# Changes to a nanobody designed against interleukin-20

Target, interleukin-20: MKGFGLAFGLFSAVGFLLWTPLTGLKTLHLGSCVITANLQAIQKEFSEIRDSVQAEDTNIDIRILRTTESLKDIKSLDRCCFLRHLVRFYLDRVFKVYQTPDHHTLRKISSLANSFLIIKKDLSVCHSHMACHCGEEAMEKYNQILSHFIELELQAAVVKALGELGILLRWMEEML

Starting nanobody (residues numbered sequentially): EVQLVESGGGLVQAGGSLRLSCVASGISLENSTNAWYRQPPGNERDWVATIYKTRTLYADSVKGRFTVSRDNAKNTLYLQMNSLEPEDTATYYCWDFKGKIWGQGTLVTVSS

Predicted starting complex, target first:
């Protein structure tokens, strides 16, 4: 039965195609706020530029993202607000500002920015539904990040913050 | 007592300007990081601007319209707000990083 083998092969190919996109989306729990993101794809995109960006950072003994060890250390209700501010910070002060002559790196940063825009939109929905409250803890920790950032020269701060993106991605992964 | 006191809020028409002041007492703003935040009615407190020495950062929604500055002799932080829009309606708070304190807020209402 030649047709039986072909039908089986087509079924397997279709199942693979349908499964792959769905397995990339994960659910993040930020207190009452629940969003989806493909963190593994974002981590893969960053890994392709991480070493080159971190090699540009001459201030290796200083860290901008040092206000907490984990999002779990922040009150559950405040996690959404802290992440929302930090996602906007990366979009507006890091991805948009970073300059390089390397087209490959620019394409990866554009892809990271697009992923962060989706995350920002989802966090904004949580905010509009009152699931994203800004307590003093979230605001204080965000102020510390801004203070660490502004205390460096702009180009140095942008390079360092971009090199530290892996820290933010690990914090988000802990919310799965 | 250490405190920050905001002033200069009020009612202004769209397209208008206001200058907010934040006077510190009991602590010096010099060599500290200062920020302005705003809380629209019924919403969360949101970042506006930060200043450290001569360096400034602005939220995208206010960049080009707002200017943060500091007068160390007067121990006063300022926010110059130009081309105001109804979406700028909020209570504005100042923050001092060294003292880890907020002010009480000043209300800005922008009418269309």
């Amino acid at each position: 039965m030649k047709g039986f083998g072909l039908a089986f092969g087509l079924f397997s190919a279709v199942g693979f195609l349908l499964w792959t996109p769905l397995t990339g989306l994960k659910t993040l729990h930020l207190g009452s706020c629940v969003i989806t993101a493909n963190l593994q794809a974002i981590q893969k995109e960053f890994s392709e530029i991480r070493d080159s960006v971190q090699a540009e950072d001459t201030n290796i003994d200083i860290r901008i993202l040092r206000t907490t060890e984990s999002l779990k250390d922040i009150k559950s209700l405040d996690r959404c607000c802290f992440l929302r501010h930090l996602v906007r910070f990366y979009l507006d002060r890091v991805f948009k500002v970073y300059q390089t002559p390397d087209h490959h790196t620019l394409r990866k940063i554009s892809s990271l920015a697009n992923s962060f825009l989706i995350i920002k939109k989802d966090l904004s929905v949580c905010h509009s539904h009152m699931a994203c409250h800004c307590g003093e803890e979230a605001m204080e920790k965000y102020n510390q990040i801004l203070s660490h950032f502004i205390e460096l020269e702009l180009q140095a701060a942008v390079v360092k913050a971009l090199g530290e993106l892996g820290i933010l991605l690990r914090w988000m992964e802990e919310m799965l | 007592e250490v405190q920050l006191v905001e002033s200069g809020g009020g009612l202004v028409q769209a397209g208008g300007s206001l200058r907010l002041s934040c006077v510190a007492s009991g602590i010096s703003l010099e060599n500290s990081t200062n920020a302005w935040y705003r809380q629209p009615p019924g919403n969360e407190r949101d970042w506006v601007a930060t200043i450290y020495k001569t360096r400034t950062l602005y939220a995208d929604s206010v960049k080009g319209r707002f200017t943060v500055s500091r007068d160390n002799a007067k121990n006063t932080l300022y926010l110059q707000m130009n081309s105001l829009e109804p979406e700028d309606t909020a209570t504005y708070y100042c923050w001092d990083f060294k003292g880890k304190i907020w002010g009480q807020g000043t209300l800005v209402t922008v009418s269309s």

All structures and binding outcomes here were predicted, and none was measured.

(1) Due to T50I, the predicted interaction was greatly reinforced. In the binder's CDR2, threonine had rested against target I150 alone, whereas isoleucine reached both L146 and I150. The larger, nonpolar side chain likely covered this hydrophobic stretch of helix better, outweighing lost packing by binder Y37, L57 and W95. The change was carried forward.

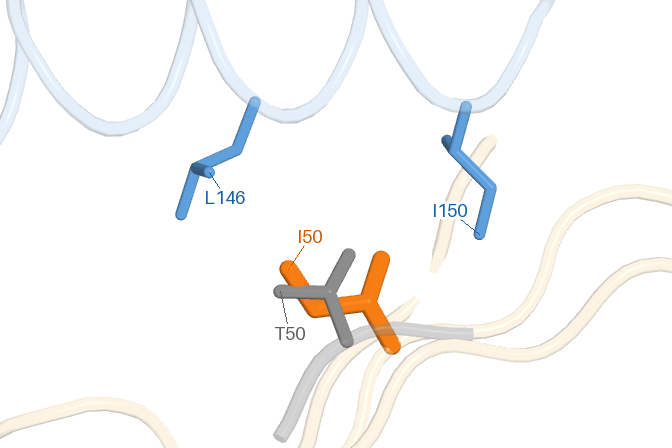
T50I beside target L146 and I150, with the old side chain in gray, the new one in orange and target residues in blue. In every panel, a dashed line is a polar contact in that particular model; only those that persist from model to model count as bonds in the text.

(2) I51G+Y52H+F97V probably left the binder holding the target less tightly than the best design so far, according to the prediction. Binder position 51 still only grazed target I150, and H52 kept tyrosine's packing on target I150 and E151. In CDR3, the smaller V97 retained target S147 but lost N143 and Q144, and binder K100 lost its salt bridge to target E140. Reduced CDR3 contact may have contributed, but the changes were not separated. None was kept.

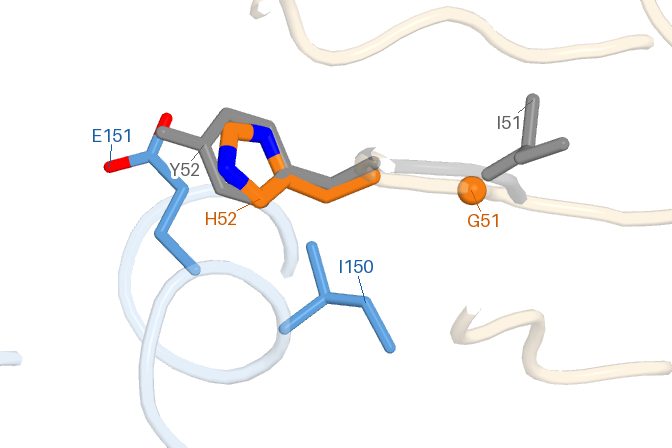
Y52H and I51G with target I150 and E151.

(3) Following Y58I, the target was predicted to be bound about as well as by the best design so far. This CDR2 position hydrogen-bonded to target R93 through its backbone both before and after, which may explain why the aromatic side chain was dispensable. The design retained Y58.

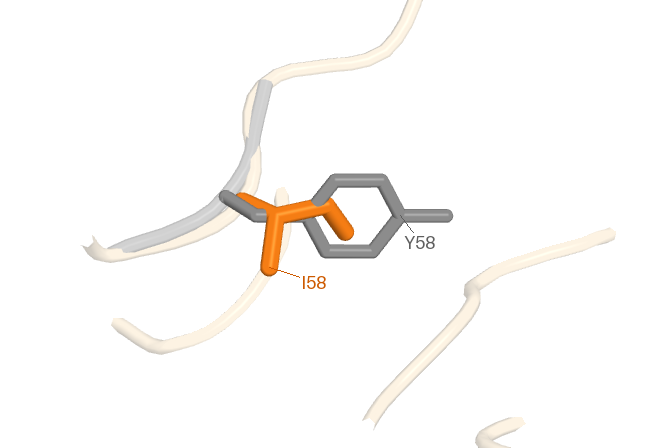
Y58I, with no target residue near enough to be drawn.

(4) Due to T33V+R55W+F97Q, the modelled interaction was severely undermined. The variant could not be placed reliably, so its contacts were unknown. Previously, T33 in CDR1 had hydrogen-bonded to target S147 and E151, R55 in CDR2 had bonded to the target backbone from I150 to L152, and binder F97 had covered target N143, Q144 and S147. Disturbing any of these could have mattered, and the variant was dropped.

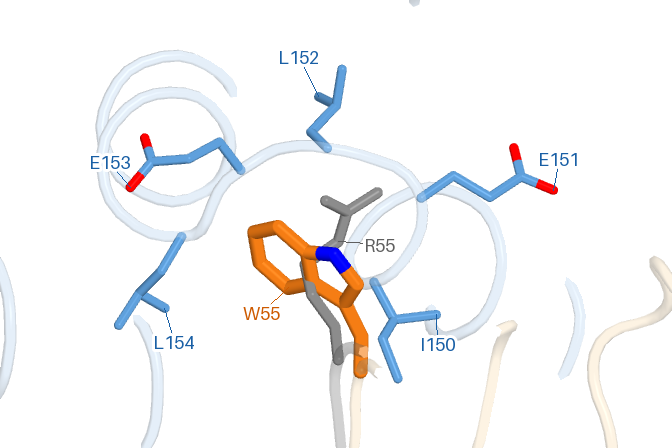
R55W with target I150, E151, L152, E153 and L154.

(5) I51T+L57M was predicted to leave the binder gripping the target more tightly. Binder position 51 remained at the margin of target I150, while position 57, also in CDR2, exchanged packing on target R93 for F149 and I150. Flexible, nonpolar methionine plausibly suited that hydrophobic surface, although neither change was tested alone. Both were carried forward.

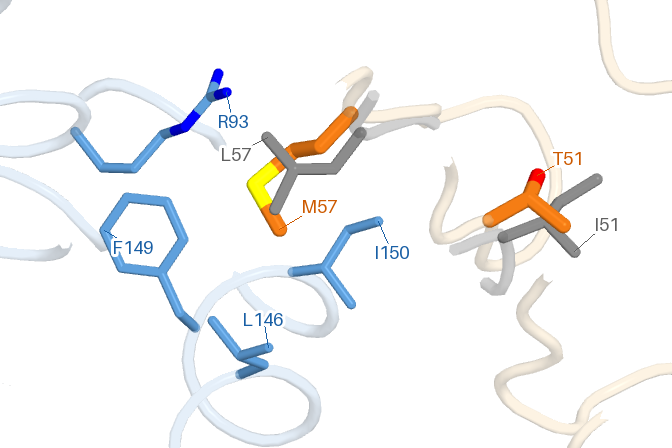
L57M and I51T with target R93, L146, F149 and I150.

(6) Following R55M, the target was expected to be bound far worse than by the best design so far. Arginine had hydrogen-bonded to the backbone of target I150, E151 and L152 and lain against I150, L152 and E153. Methionine kept only the packing on I150. Backbone carbonyls at the end of a helix are often free to accept hydrogen bonds, so removing the donor likely explained the loss. R55 stayed.

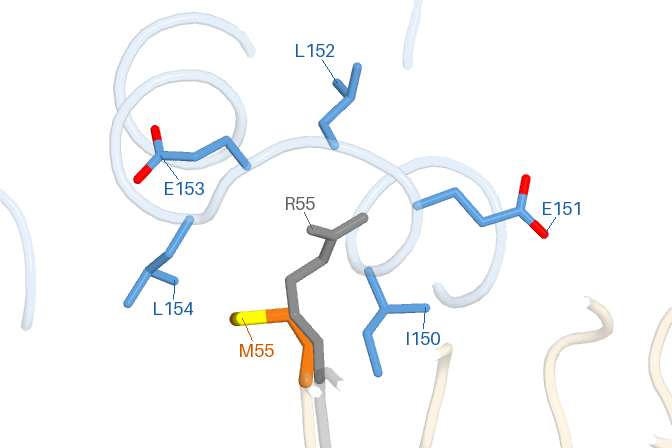
R55M alongside target residues I150 to L154.

(7) Due to I50T, the computed interaction was greatly weakened. Restoring the binder's original threonine removed the packing on target L146 and left that on I150. This mirrored the first variant and supported the inference that reaching both hydrophobic residues mattered. The reversion was not adopted.

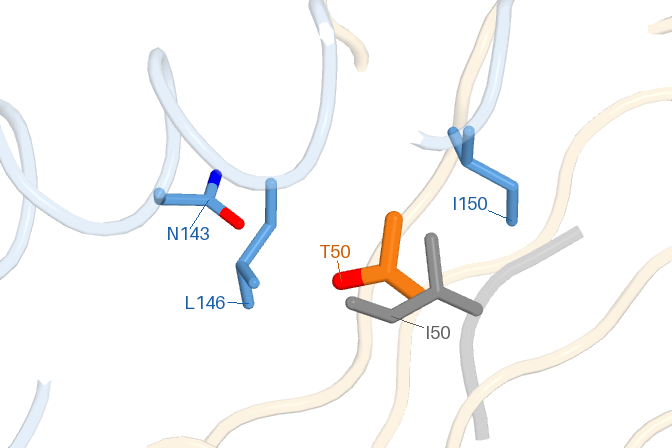
I50T with target N143, L146 and I150.

(8) L29I+I50T+K100S probably left the binder attached more tightly, as modelled, and all three changes were carried forward. This time binder T50 kept isoleucine's contact with both target L146 and I150. In CDR3, S100 replaced lysine's salt bridge to target E140 with a hydrogen bond, while position 29 in CDR1 had no consistent target contact in either form. Hydrogen bonds also appeared from binder W95 to target E140 and from binder D46 to target H85. Since I50T alone had been harmful, one or both accompanying changes presumably compensated for it.

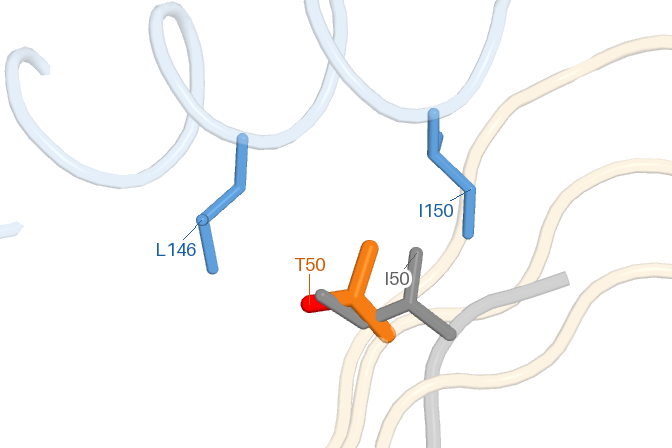
I50T with target L146 and I150.

(9) Following T50V+T51M+F97Q, predicted binding was far poorer than for the best design so far. Binder V50 touched target I150 but lost L146, and position 51 remained peripheral. Binder Q97 only brushed target Q144, S147 and E151, where phenylalanine had packed against Q144, S147 and H148. Thinner contact along this helix was a plausible cause, though no single change could be blamed. The variant was discarded.

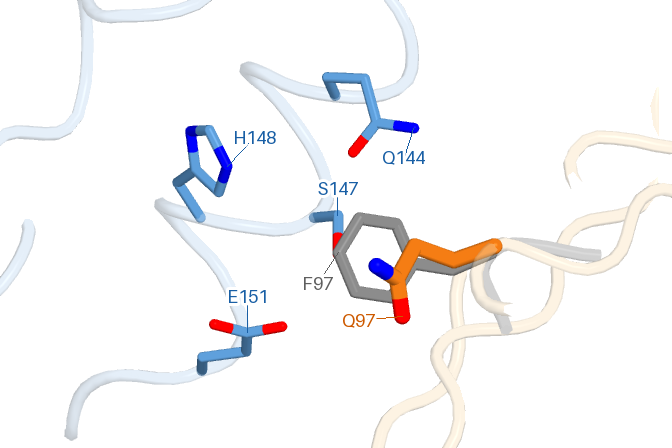
F97Q with target Q144, S147, H148 and E151.

(10) Due to T33L, the predicted interaction was badly undermined, and no dependable binding arrangement emerged. The binder's threonine had sat against target S147 and hydrogen-bonded to E151. Leucine is larger and has no hydroxyl, so it may have both crowded this polar spot and forfeited the bond. T33 was retained.

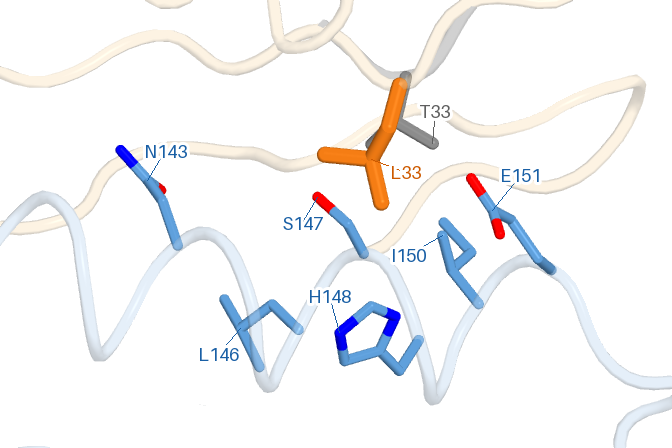
T33L, overlaid on the earlier design's pose, with target N143, L146, S147, H148, I150 and E151.

(11) T33M+Y58R was computed to leave the binder holding the target much less tightly. Binder M33 packed against target S147 and E151 without threonine's hydrogen bond, and binder T50 lost target L146. Binder R58 preserved the backbone bond to target R93, and binder D60 gained salt bridges to target R93 and K96. The earlier single changes at positions 33 and 58 made T33M the likelier cause. Neither change was kept.

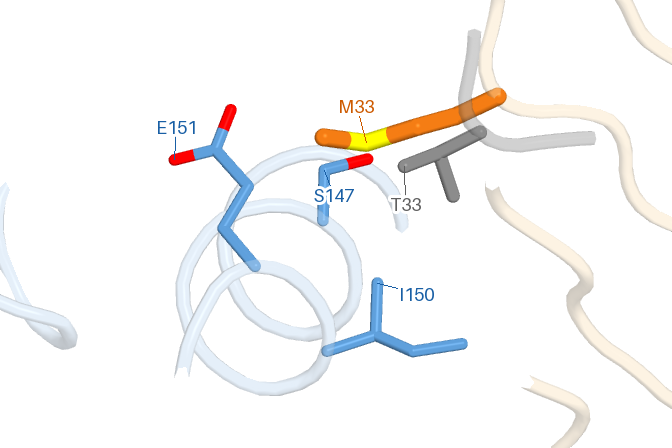
T33M with target S147, I150 and E151.

(12) Following T50W+Y58H, the target was predicted to be bound far worse, and the variant was set aside. Its placement was too uncertain to show what became of binder position 50's packing on target L146 and I150, or position 58's backbone bond to target R93. Tryptophan may have been too bulky for a space that had accommodated threonine and isoleucine.

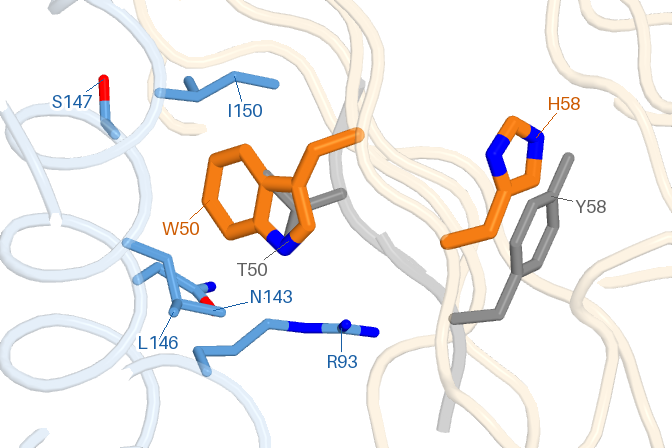
T50W and Y58H with target R93, N143, L146, S147 and I150.

(13) Due to Y52H, the modelled interaction was sharply weakened. Histidine lay against target I150 and E151 as tyrosine had, and binder D60 even gained a salt bridge to target K96, so the contacts did not explain the result. Tyrosine's larger ring may simply have fitted the surface better. Y52 remained in place.

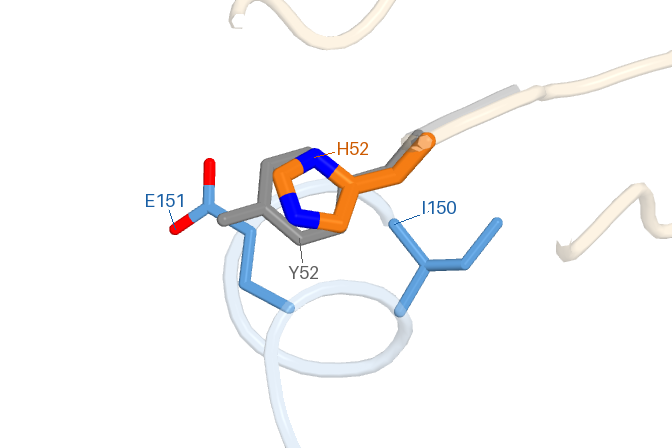
Y52H with target I150 and E151.

(14) T56F+Y58Q+W95H probably left the binder less tightly bound, judging by the prediction. Binder position 56 still only skimmed target I150, and Q58 kept the backbone bond to target R93. In CDR3, H95 preserved tryptophan's contacts with target E140 and N143 and added a hydrogen bond to N143. Binder R55 shifted a backbone bond from target L152 to E151. These contacts gave no clear reason for the decline, and the changes were not kept.

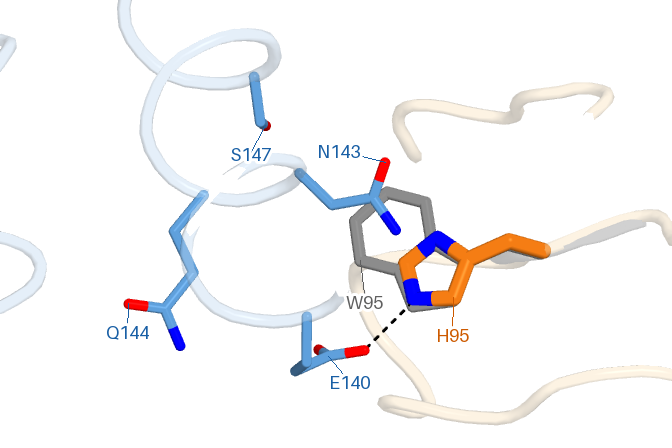
W95H with target E140, N143, Q144 and S147.

(15) Following Y52Q+R55K+T56Y, expected binding fell far below that of the best design so far, and the complex could not be modelled with confidence. Binder T56 had been marginal, but Y52 had covered target I150 and E151, and binder R55 had bonded to the backbone of target I150 and L152. Positions 52 and 55 had each been sensitive to a single change, making them the likelier sources of the loss. The variant was dropped.

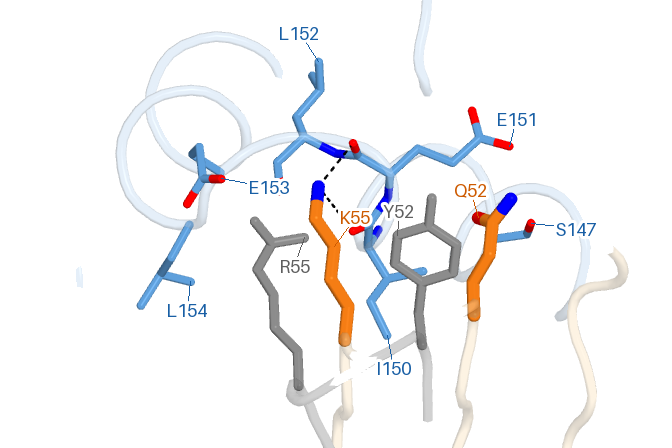
R55K and Y52Q with target S147 and I150 to L154.

(16) Due to A35G+T56V, the predicted interaction was undermined. In CDR1, glycine lost alanine's faint contact with target N143, while binder position 56 stayed at the edge of target I150. Elsewhere, target E140 lost its packing with binder W95 and its hydrogen bond with binder S100. Removing alanine's methyl group may have loosened the support for CDR3, although that change was not isolated. Neither change was adopted.

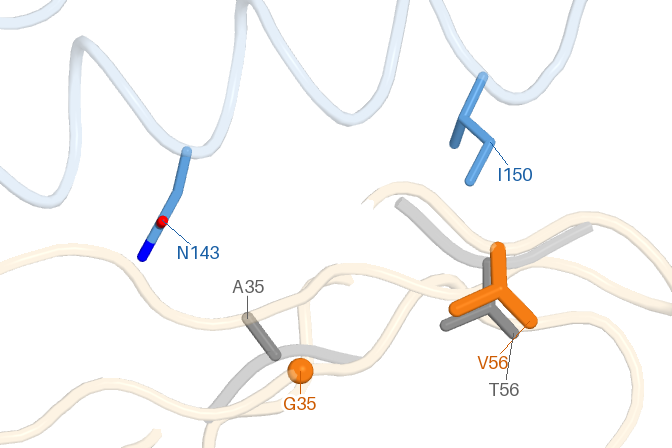
T56V and A35G with target N143 and I150.

(17) T50Y+R55K was predicted to leave the binder far less tightly attached. Binder Y50 kept target L146 and hydrogen-bonded to N143, but lost threonine's packing on I150. Binder K55 bonded to the target backbone from I150 to L152, yet lacked arginine's packing on I150. Uncovering that hydrophobic residue may have cost more than the new bonds returned, and framework D46 also lost its bond to target H85. The variant was discarded.

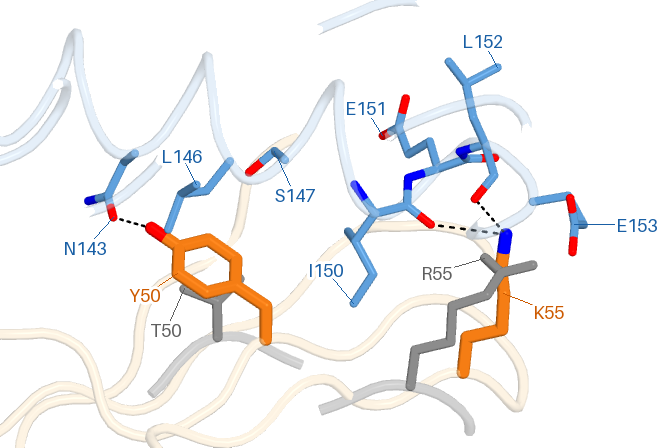
R55K and T50Y with target N143, L146, S147 and I150 to E153.

(18) Following F97K, the target was predicted to be bound better than by the best design so far. Phenylalanine had packed against target Q144, S147 and H148. Lysine kept the packing on S147, hydrogen-bonded to it and formed a salt bridge with target E151. A long, positively charged side chain apparently suited this polar, acidic part of the helix better than an aromatic ring. The change was kept.

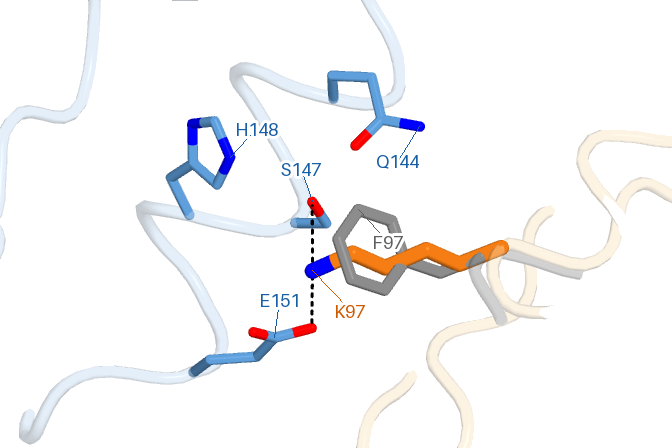
F97K with target Q144, S147, H148 and E151.

The best design overall was variant 18, which carried L29I+I51T+L57M+F97K+K100S, with position 50 back at threonine. Its interface was modelled with confidence, and its predicted binding was far better than that of the starting nanobody.

Final sequence: EVQLVESGGGLVQAGGSLRLSCVASGISIENSTNAWYRQPPGNERDWVATTYKTRTMYADSVKGRFTVSRDNAKNTLYLQMNSLEPEDTATYYCWDKKGSIWGQGTLVTVSS

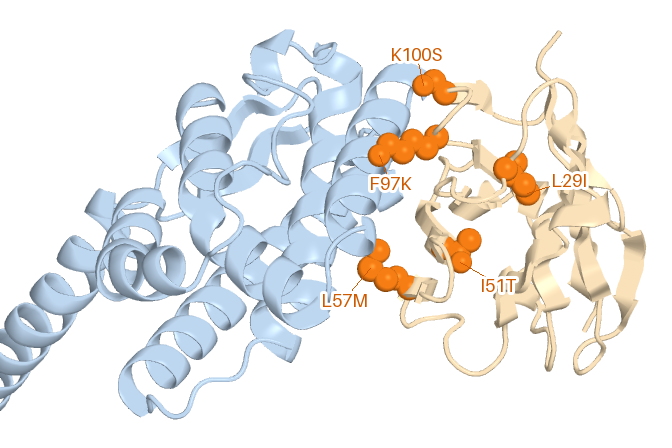
The final complex, with the target in pale blue, the binder in pale orange and side chains that differ from the start as orange spheres.

The predictions favored a binder that covered the target's hydrophobic L146, F149 and I150 and supplied polar partners around them. In CDR2, this meant tyrosine at 52, arginine at 55 to combine backbone hydrogen bonds with packing, and methionine at 57, which arrived together with T51. Binder position 50 did best when it reached both target L146 and I150, as isoleucine did, and as threonine did once I29 and S100 were present.

On the polar side, the predictions favored the small hydroxyl-bearing T33 and the positive K97 of the binder, both facing target S147 and E151. Binder W95 and S100 engaged target E140, though their separate contributions were not established. Framework residues, including Y37, D46 and W47, extended the interface to target N143, H85 and L146 but were never varied. Binder position 58 acted through its backbone and tolerated isoleucine.

The predictions argued against larger nonpolar residues at binder position 33, histidine at 52 and methionine at 55. Less certainly, because they were tried only alongside other changes, bulky aromatics at 50, lysine or tryptophan at 55, and valine or glutamine at 97 were also choices to avoid.